# Shaping a minibinder against RspR

One glutamate of RspR, an HTH-type transcriptional repressor from Actinomycetes, lies against an arginine and three hydrophobic side chains of a 91-residue starting minibinder. Every structure and binding effect here is computed, with none measured.

Target sequence: MPPTFSLPASRTEVVLEEIRRGILTKELRPGQPLVEAELAQRLGVSKTPVREALKVLSNSGLVTFSPYKGASVRVVDAELAKAVYDVRLVLEPEAVRRSVEAAAQGRSPLLDEAAAALKEASAAITARDNAELSLANRRFHRALYRGCGNPLLIDILDDLKDRAALISVVGWEANPSWRKELTEHKAILAAAKKGDADAAAELVRAHIGDFLERILGAIGD

Starting binder: MLSRDEEAEQWYREILQLHEEYLRKRRRHHHHHHHDDDDDDDLEKDRRFLKIQLRVYFRRFPDHPHYDELYRLYKRLFGGDDDDDLFRRFR

A model of the two together, with the target as the first chain:
């Protein structure tokens, strides 16, 4: 019996996922105004769940508010990519190391979750769905770091997920490296399954660092 | 916090509920010879949201046991619609 009927399929949750996807597919273009009444009409809902979803997306960094222009789609530039990835490079490898150490015996539910996310990423590649691929990759990384034992570390990394997904889809437009990144994810998971926390952490660090270098080259100065 | 399977099952039940409400409203709309604009707007809004919730379900829960059932429902209700980019008409 489900514990509650209001949380995962609420109108706000469905609306949130559709707007997030619209941003990641660029159907909602970078810098585009996000008008509550227009979104509500298109989505078949009232303005309330739209307003709530836009607030969540503003907090996650996909939407920006301006007092003059209201809500709009965030634009990715080199400064944003550097800022997000600098934090990831410092924190995420250590979070993964701790998570793999805590899993100890190799039969962690977190490793099954990571494997499921890779399956989803592979399916998204086959479907040519870069928005879903970016989100599946976020689920993979989260599955690896959320066992680190420090809720504040998890919260900090979770705060970056949407911006990381947006940066990925922007990077893939210039350099479609998504198969290389899937191979890197598989190597990270293999190290985690062996309980080799130091190897998993270093592979994560290299993966994040290599992608940042590629996107900075693609965006230019 | 719901597991992925529990979440998918809850979405399934909510989709069925929305579909039944849509059908109930559509039957009343068909049997009445006089409609006001609010009734027409509600029916179209429910139809749009049902379509969207189903599309989100298919993306999120591709391995859930009810997937094929809901996909057949989607095709019955929306199989004649264009699968367009939902937001391109904002230009």

That glutamate is the target's E18, flanked by acidic E13 and E17 and nonpolar V14, L28, L39 and L43. The binder meets this surface with two helices and its C-terminal loop. Each variant mutates the parent sequence, the best binder so far.

## 1. What does R91N do?

The binder's last residue, R91, only grazes the target's R29. With R91N, predicted affinity is essentially unchanged, and the parent stays. Asparagine grazes R29 too, so this charge probably matters little.

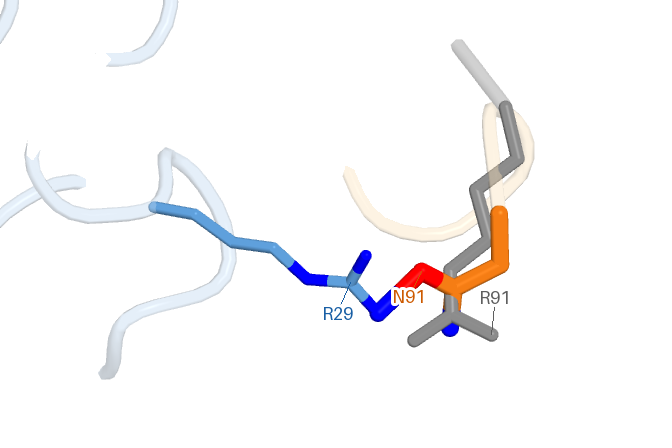
R91N near the target's R29, with the old binder laid onto the new pose (old side chain gray, new orange, target blue). The close-ups each come from a single predicted structure, whose polar contacts are dashed; the text goes by what most predictions agree on, which may be fewer bonds.

## 2. How do K45R and R59E fare?

In binder helix 2, K45 rests on the target's G44 and V45, while R59 forms a salt bridge with E18 beside R21. Predicted affinity falls sharply, and no reliable binding mode emerges. Glutamate facing E18 would plausibly be repelled, though K45R may contribute.

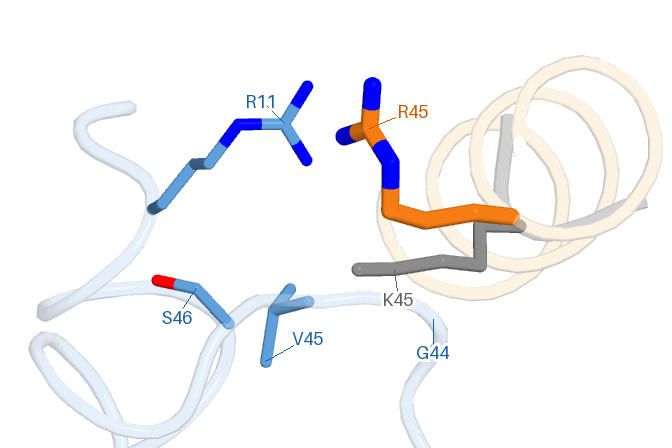
K45R laid onto the earlier pose, near the target's G44 and V45.

## 3. What follows from Q10N?

Q10, in binder helix 1, has no consistent target partner. The calculation is about indifferent to Q10N, so the parent remains. The shorter amide merely brushes the target's S6 and L7.

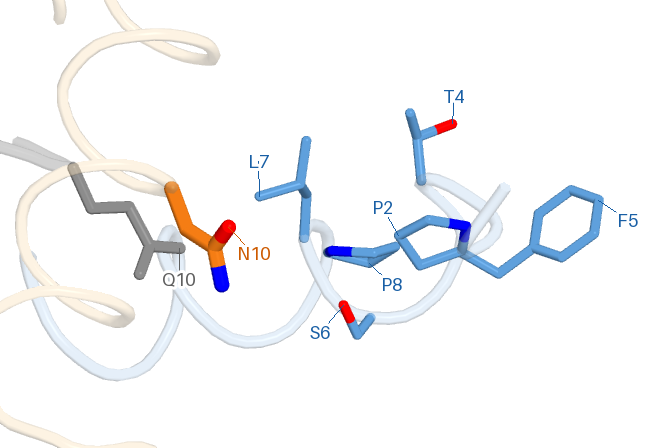
Q10N near the target's S6, L7 and P8.

## 4. What happens with K45M and F87W?

The binder's K45 lies on the target's G44 and V45, and loop residue F87 sits among E18, G22, E27, L28 and L39. Predicted affinity rises, and this variant becomes the parent.

Methionine keeps lysine's contacts without its charge. Tryptophan keeps phenylalanine's and adds the target's I19, R42 and L43. The larger ring probably fills this largely nonpolar pocket better, but neither mutation is tested alone.

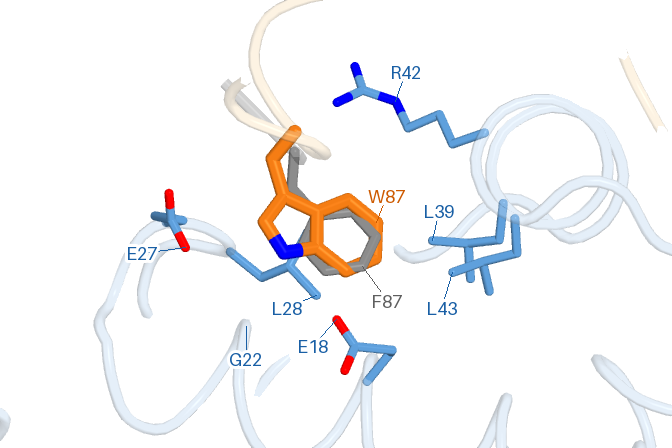
F87W among the target's L28, L39, R42 and L43.

## 5. What does R48N change?

R48, in binder helix 2, hydrogen-bonds to the backbone of the target's Q41. R48N is disfavored by the calculation and dropped.

Asparagine retains that bond and touches the target's R42. Elsewhere, binder I52 gains contact with V14, R55 with E18 and F90 with L28. These contacts do not explain the loss.

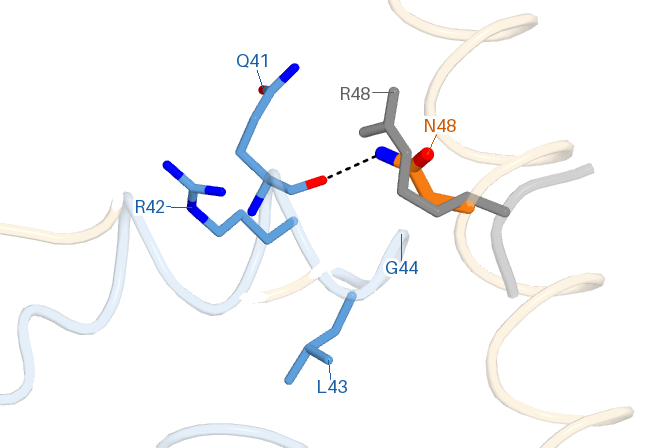
R48N beside the target's Q41 and R42.

## 6. How do R48Q and R88L fare?

The binder's R48 bonds to the target's Q41 backbone, while loop residue R88 skims R42. The pair is strongly disfavored by the calculation, leaving the binder's placement uncertain. Losing two positive charges near an acidic surface may matter, but their effects cannot be separated.

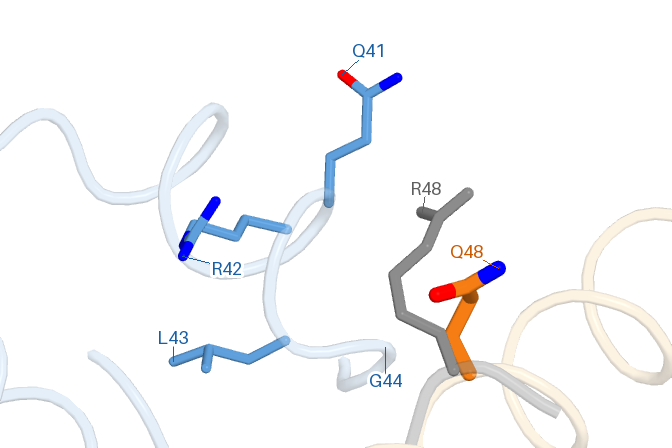
R48Q near the target's Q41 through G44.

## 7. What comes of W11Y and R59K?

W11, in binder helix 1, covers the target's S10, E13 and V14; the binder's R59 pairs with E18 and lies against R21. Predicted affinity falls steeply, with no dependable pose. Tyrosine offers less surface than tryptophan, and lysine keeps the charge but lacks arginine's flat, multiply hydrogen-bonding tip. Either could be responsible.

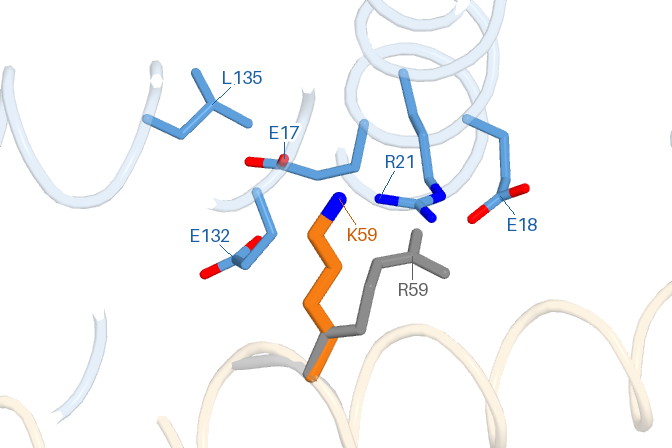
R59K laid onto the earlier pose, near the target's E17, E18 and R21.

## 8. What happens with R4H and R60Y?

Binder R4, in helix 1, forms a salt bridge with the target's E120. R60, in helix 2, forms one with E13 and touches E17. The calculation strongly disfavors this variant and cannot place it reliably. Mostly neutral histidine and neutral tyrosine are probably poorer partners for these glutamates.

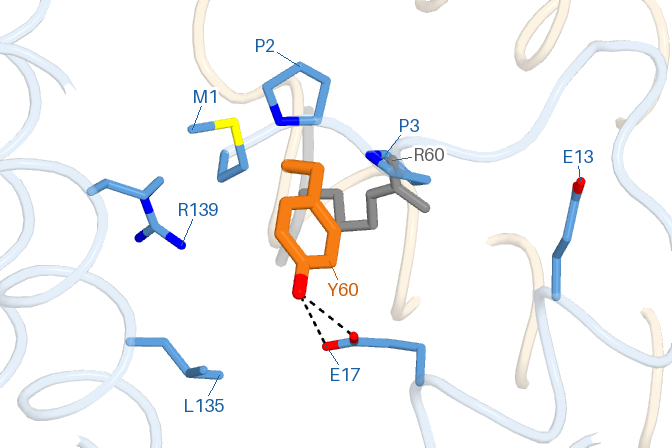
R60Y near the target's E13 and E17.

## 9. What follows from E14R and R48L?

E14, in binder helix 1, touches the target's P8 and hydrogen-bonds to the A9 and S10 backbone and to S10 itself. Binder R48 bonds to Q41's backbone. Predicted affinity falls a long way, and no clear pose survives. Arginine cannot accept hydrogen bonds as glutamate does, and leucine's side chain makes none, so both attachments may fail.

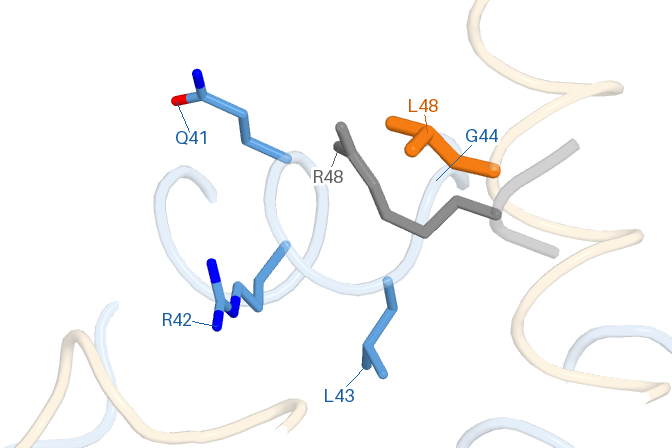
R48L near the target's Q41 through G44.

## 10. How do Q10R, L18F and F90L fare?

In binder helix 1, Q10 grazes the target's A9 and L18 grazes R11; loop residue F90 leans on R42. The trio is favored by the calculation and carried forward as the parent.

Binder R10 lies against the target's P8 and A9, bonds to P8's backbone and forms a salt bridge with E13. F18 and L90 repeat their predecessors' contacts. Arginine's reach and charge are the likeliest explanation, though not an isolated one.

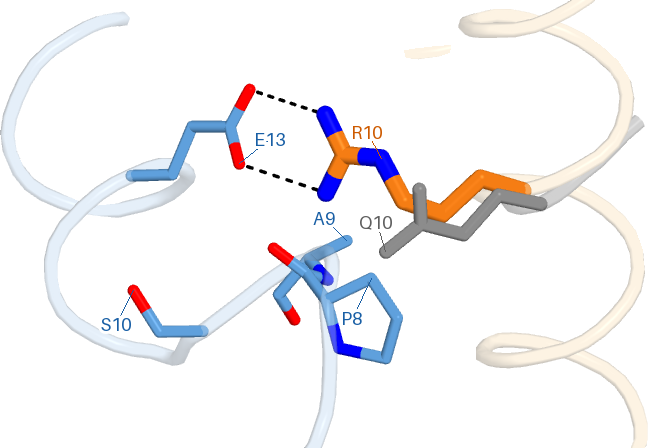
Q10R beside the target's P8, A9 and E13.

## 11. What do R60V, D85W and R89I change?

Binder R60 now pairs with the target's E17, while loop residues D85 and R89 sit near like charges, E27 and R42 respectively. Predicted affinity falls, so the parent stands.

V60 and W85 find no lasting partners, I89 skims R42, and binder E14 loses its bond to the target's A9. The lost bonds may outweigh any relief from repulsion.

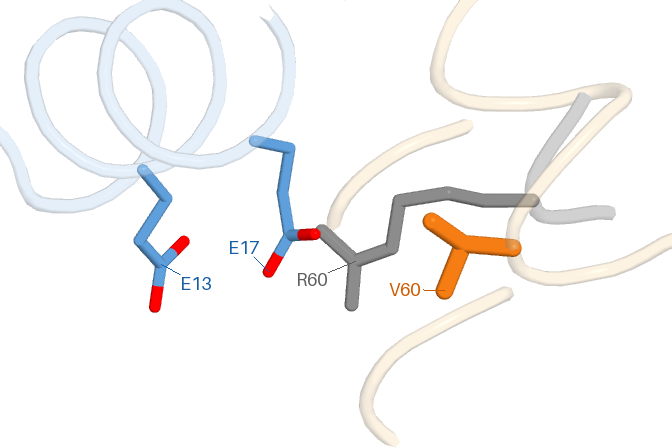
R60V near the target's E13 and E17.

## 12. What does R48N do in this parent?

Binder R48 now stretches along the target's R42, L43 and G44 while bonding to Q41's backbone. R48N is again disfavored by the calculation. This time asparagine holds no stable contact. Since it also loses in variant 5 with the bond intact, arginine's length or charge probably counts too.

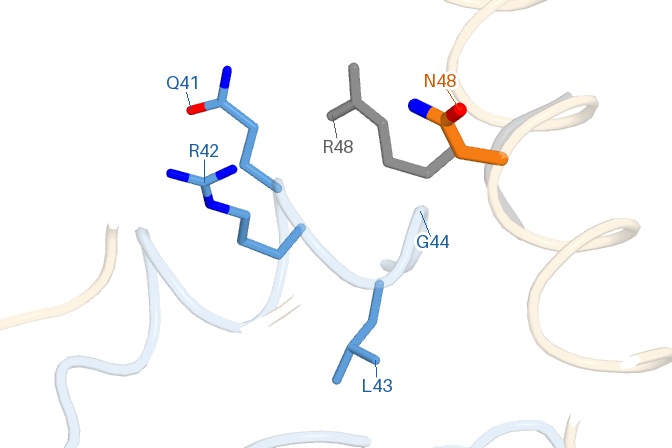
R48N near the target's Q41 through G44.

## 13. What comes of R4E, E14R and F49E?

Binder R4 pairs with the target's E120 near R139, and binder E14 grips P8 and A9. F49, in helix 2, lies on the target's R11, V14, G44 and V45. Predicted affinity falls drastically, without a trustworthy pose. Two charge reversals and a carboxylate on a mostly nonpolar patch are all plausible causes.

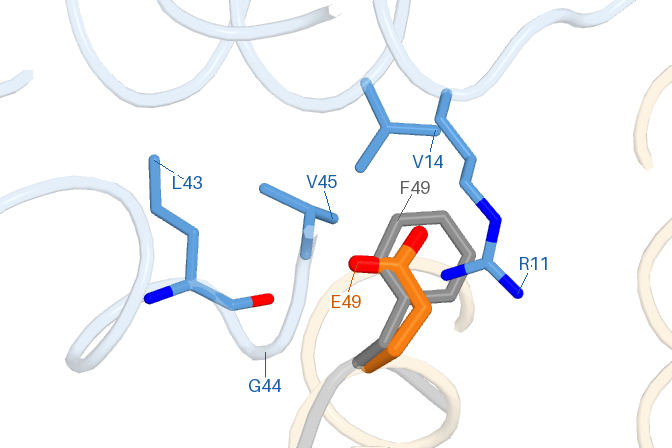
F49E laid onto the earlier pose, near the target's R11, V14 and V45.

## 14. What happens with R48N and R88A?

Binder R48 runs along the target's Q41 through G44, whereas R88 has no regular partner. The calculation disfavors the pair, and the parent is kept. N48 loses those contacts, and A88 just brushes R42. R48N alone is already disfavored, so it probably accounts for the result.

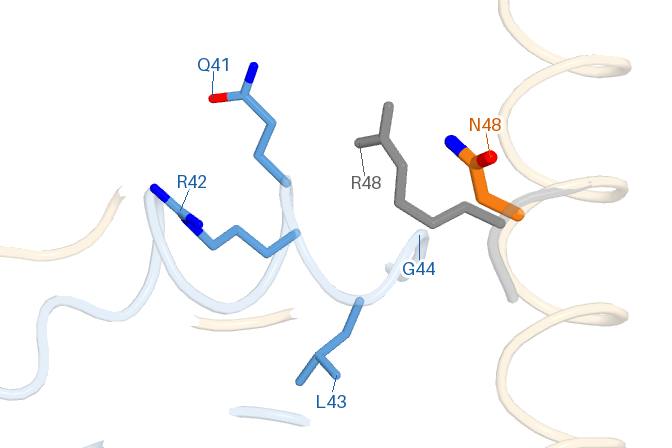
R48N near the target's Q41, R42, L43 and G44.

## 15. How do R10Q, Q53M and R89N fare?

Binder R10 engages the target's P8, A9 and E13; Q53, in helix 2, grazes V14; and R89 lies near R42. Predicted affinity falls, and the variant is set aside.

Q10 and M53 make no persistent contacts, and N89 skims R42. Binder L86 and R88 gain contacts with the target's L43 and R42, while V56 loses E17. The result fits a useful role for R10 without proving it.

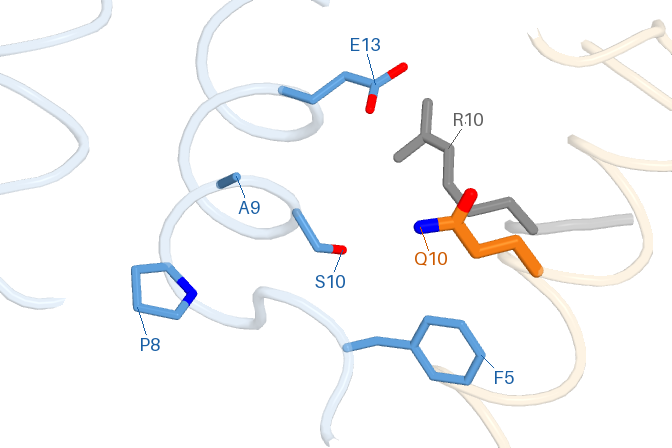
R10Q near the target's P8, A9 and E13.

## 16. What follows from I52A?

I52, in binder helix 2, presses against the target's E18 and L43. Predicted affinity rises with I52A, making this the new parent.

Alanine touches only E18, but binder R55 now lies against E18 and forms a salt bridge with it, while L86 reaches L43. Removing bulk apparently lets other side chains settle onto the target.

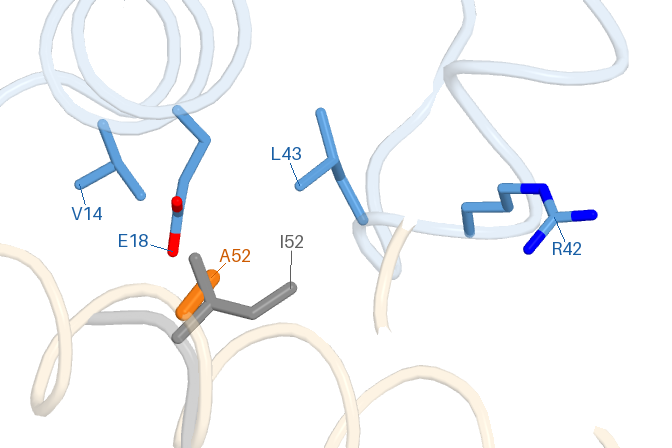
I52A beside the target's E18 and L43.

## What does RspR want from a binder?

Variant 16 is the best overall, carrying Q10R, L18F, K45M, I52A, F87W and F90L. Its interface is confidently modelled, and its predicted affinity is far above the start's.

Final binder: MLSRDEEAERWYREILQFHEEYLRKRRRHHHHHHHDDDDDDDLEMDRRFLKAQLRVYFRRFPDHPHYDELYRLYKRLFGGDDDDDLWRRLR

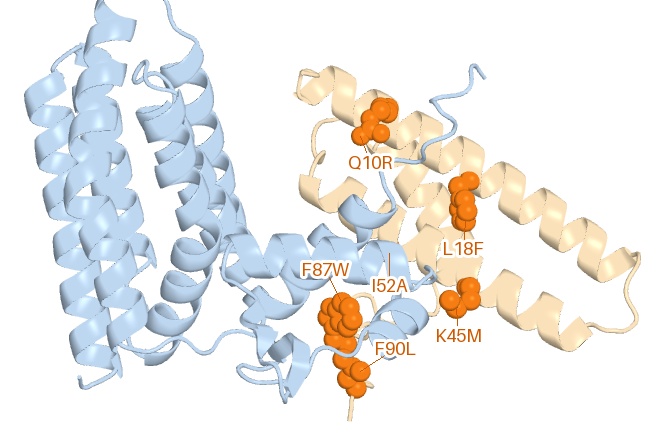
The final complex, with the target pale blue, the binder pale orange and changed side chains as orange spheres.

The predictions favor arginines facing the target's glutamates: binder R10 and R60 at E13, R55 and R59 at E18, and R4 at E120. They also favor backbone hydrogen bonds, from binder R48 to the target's Q41 and binder E14 to A9.

Nonpolar contact comes from binder W87 in the pocket around the target's L28, L39 and L43, and from W11 and F49 over V14. Methionine is accommodated at binder position 45, and alanine is preferred to isoleucine at 52. Evidence is most direct at positions 48 and 52, since most other mutations come in groups.

The predictions argue against shortening binder R48, and more tentatively against replacing R4, R59 or R60, reversing E14's charge or putting a charge at F49.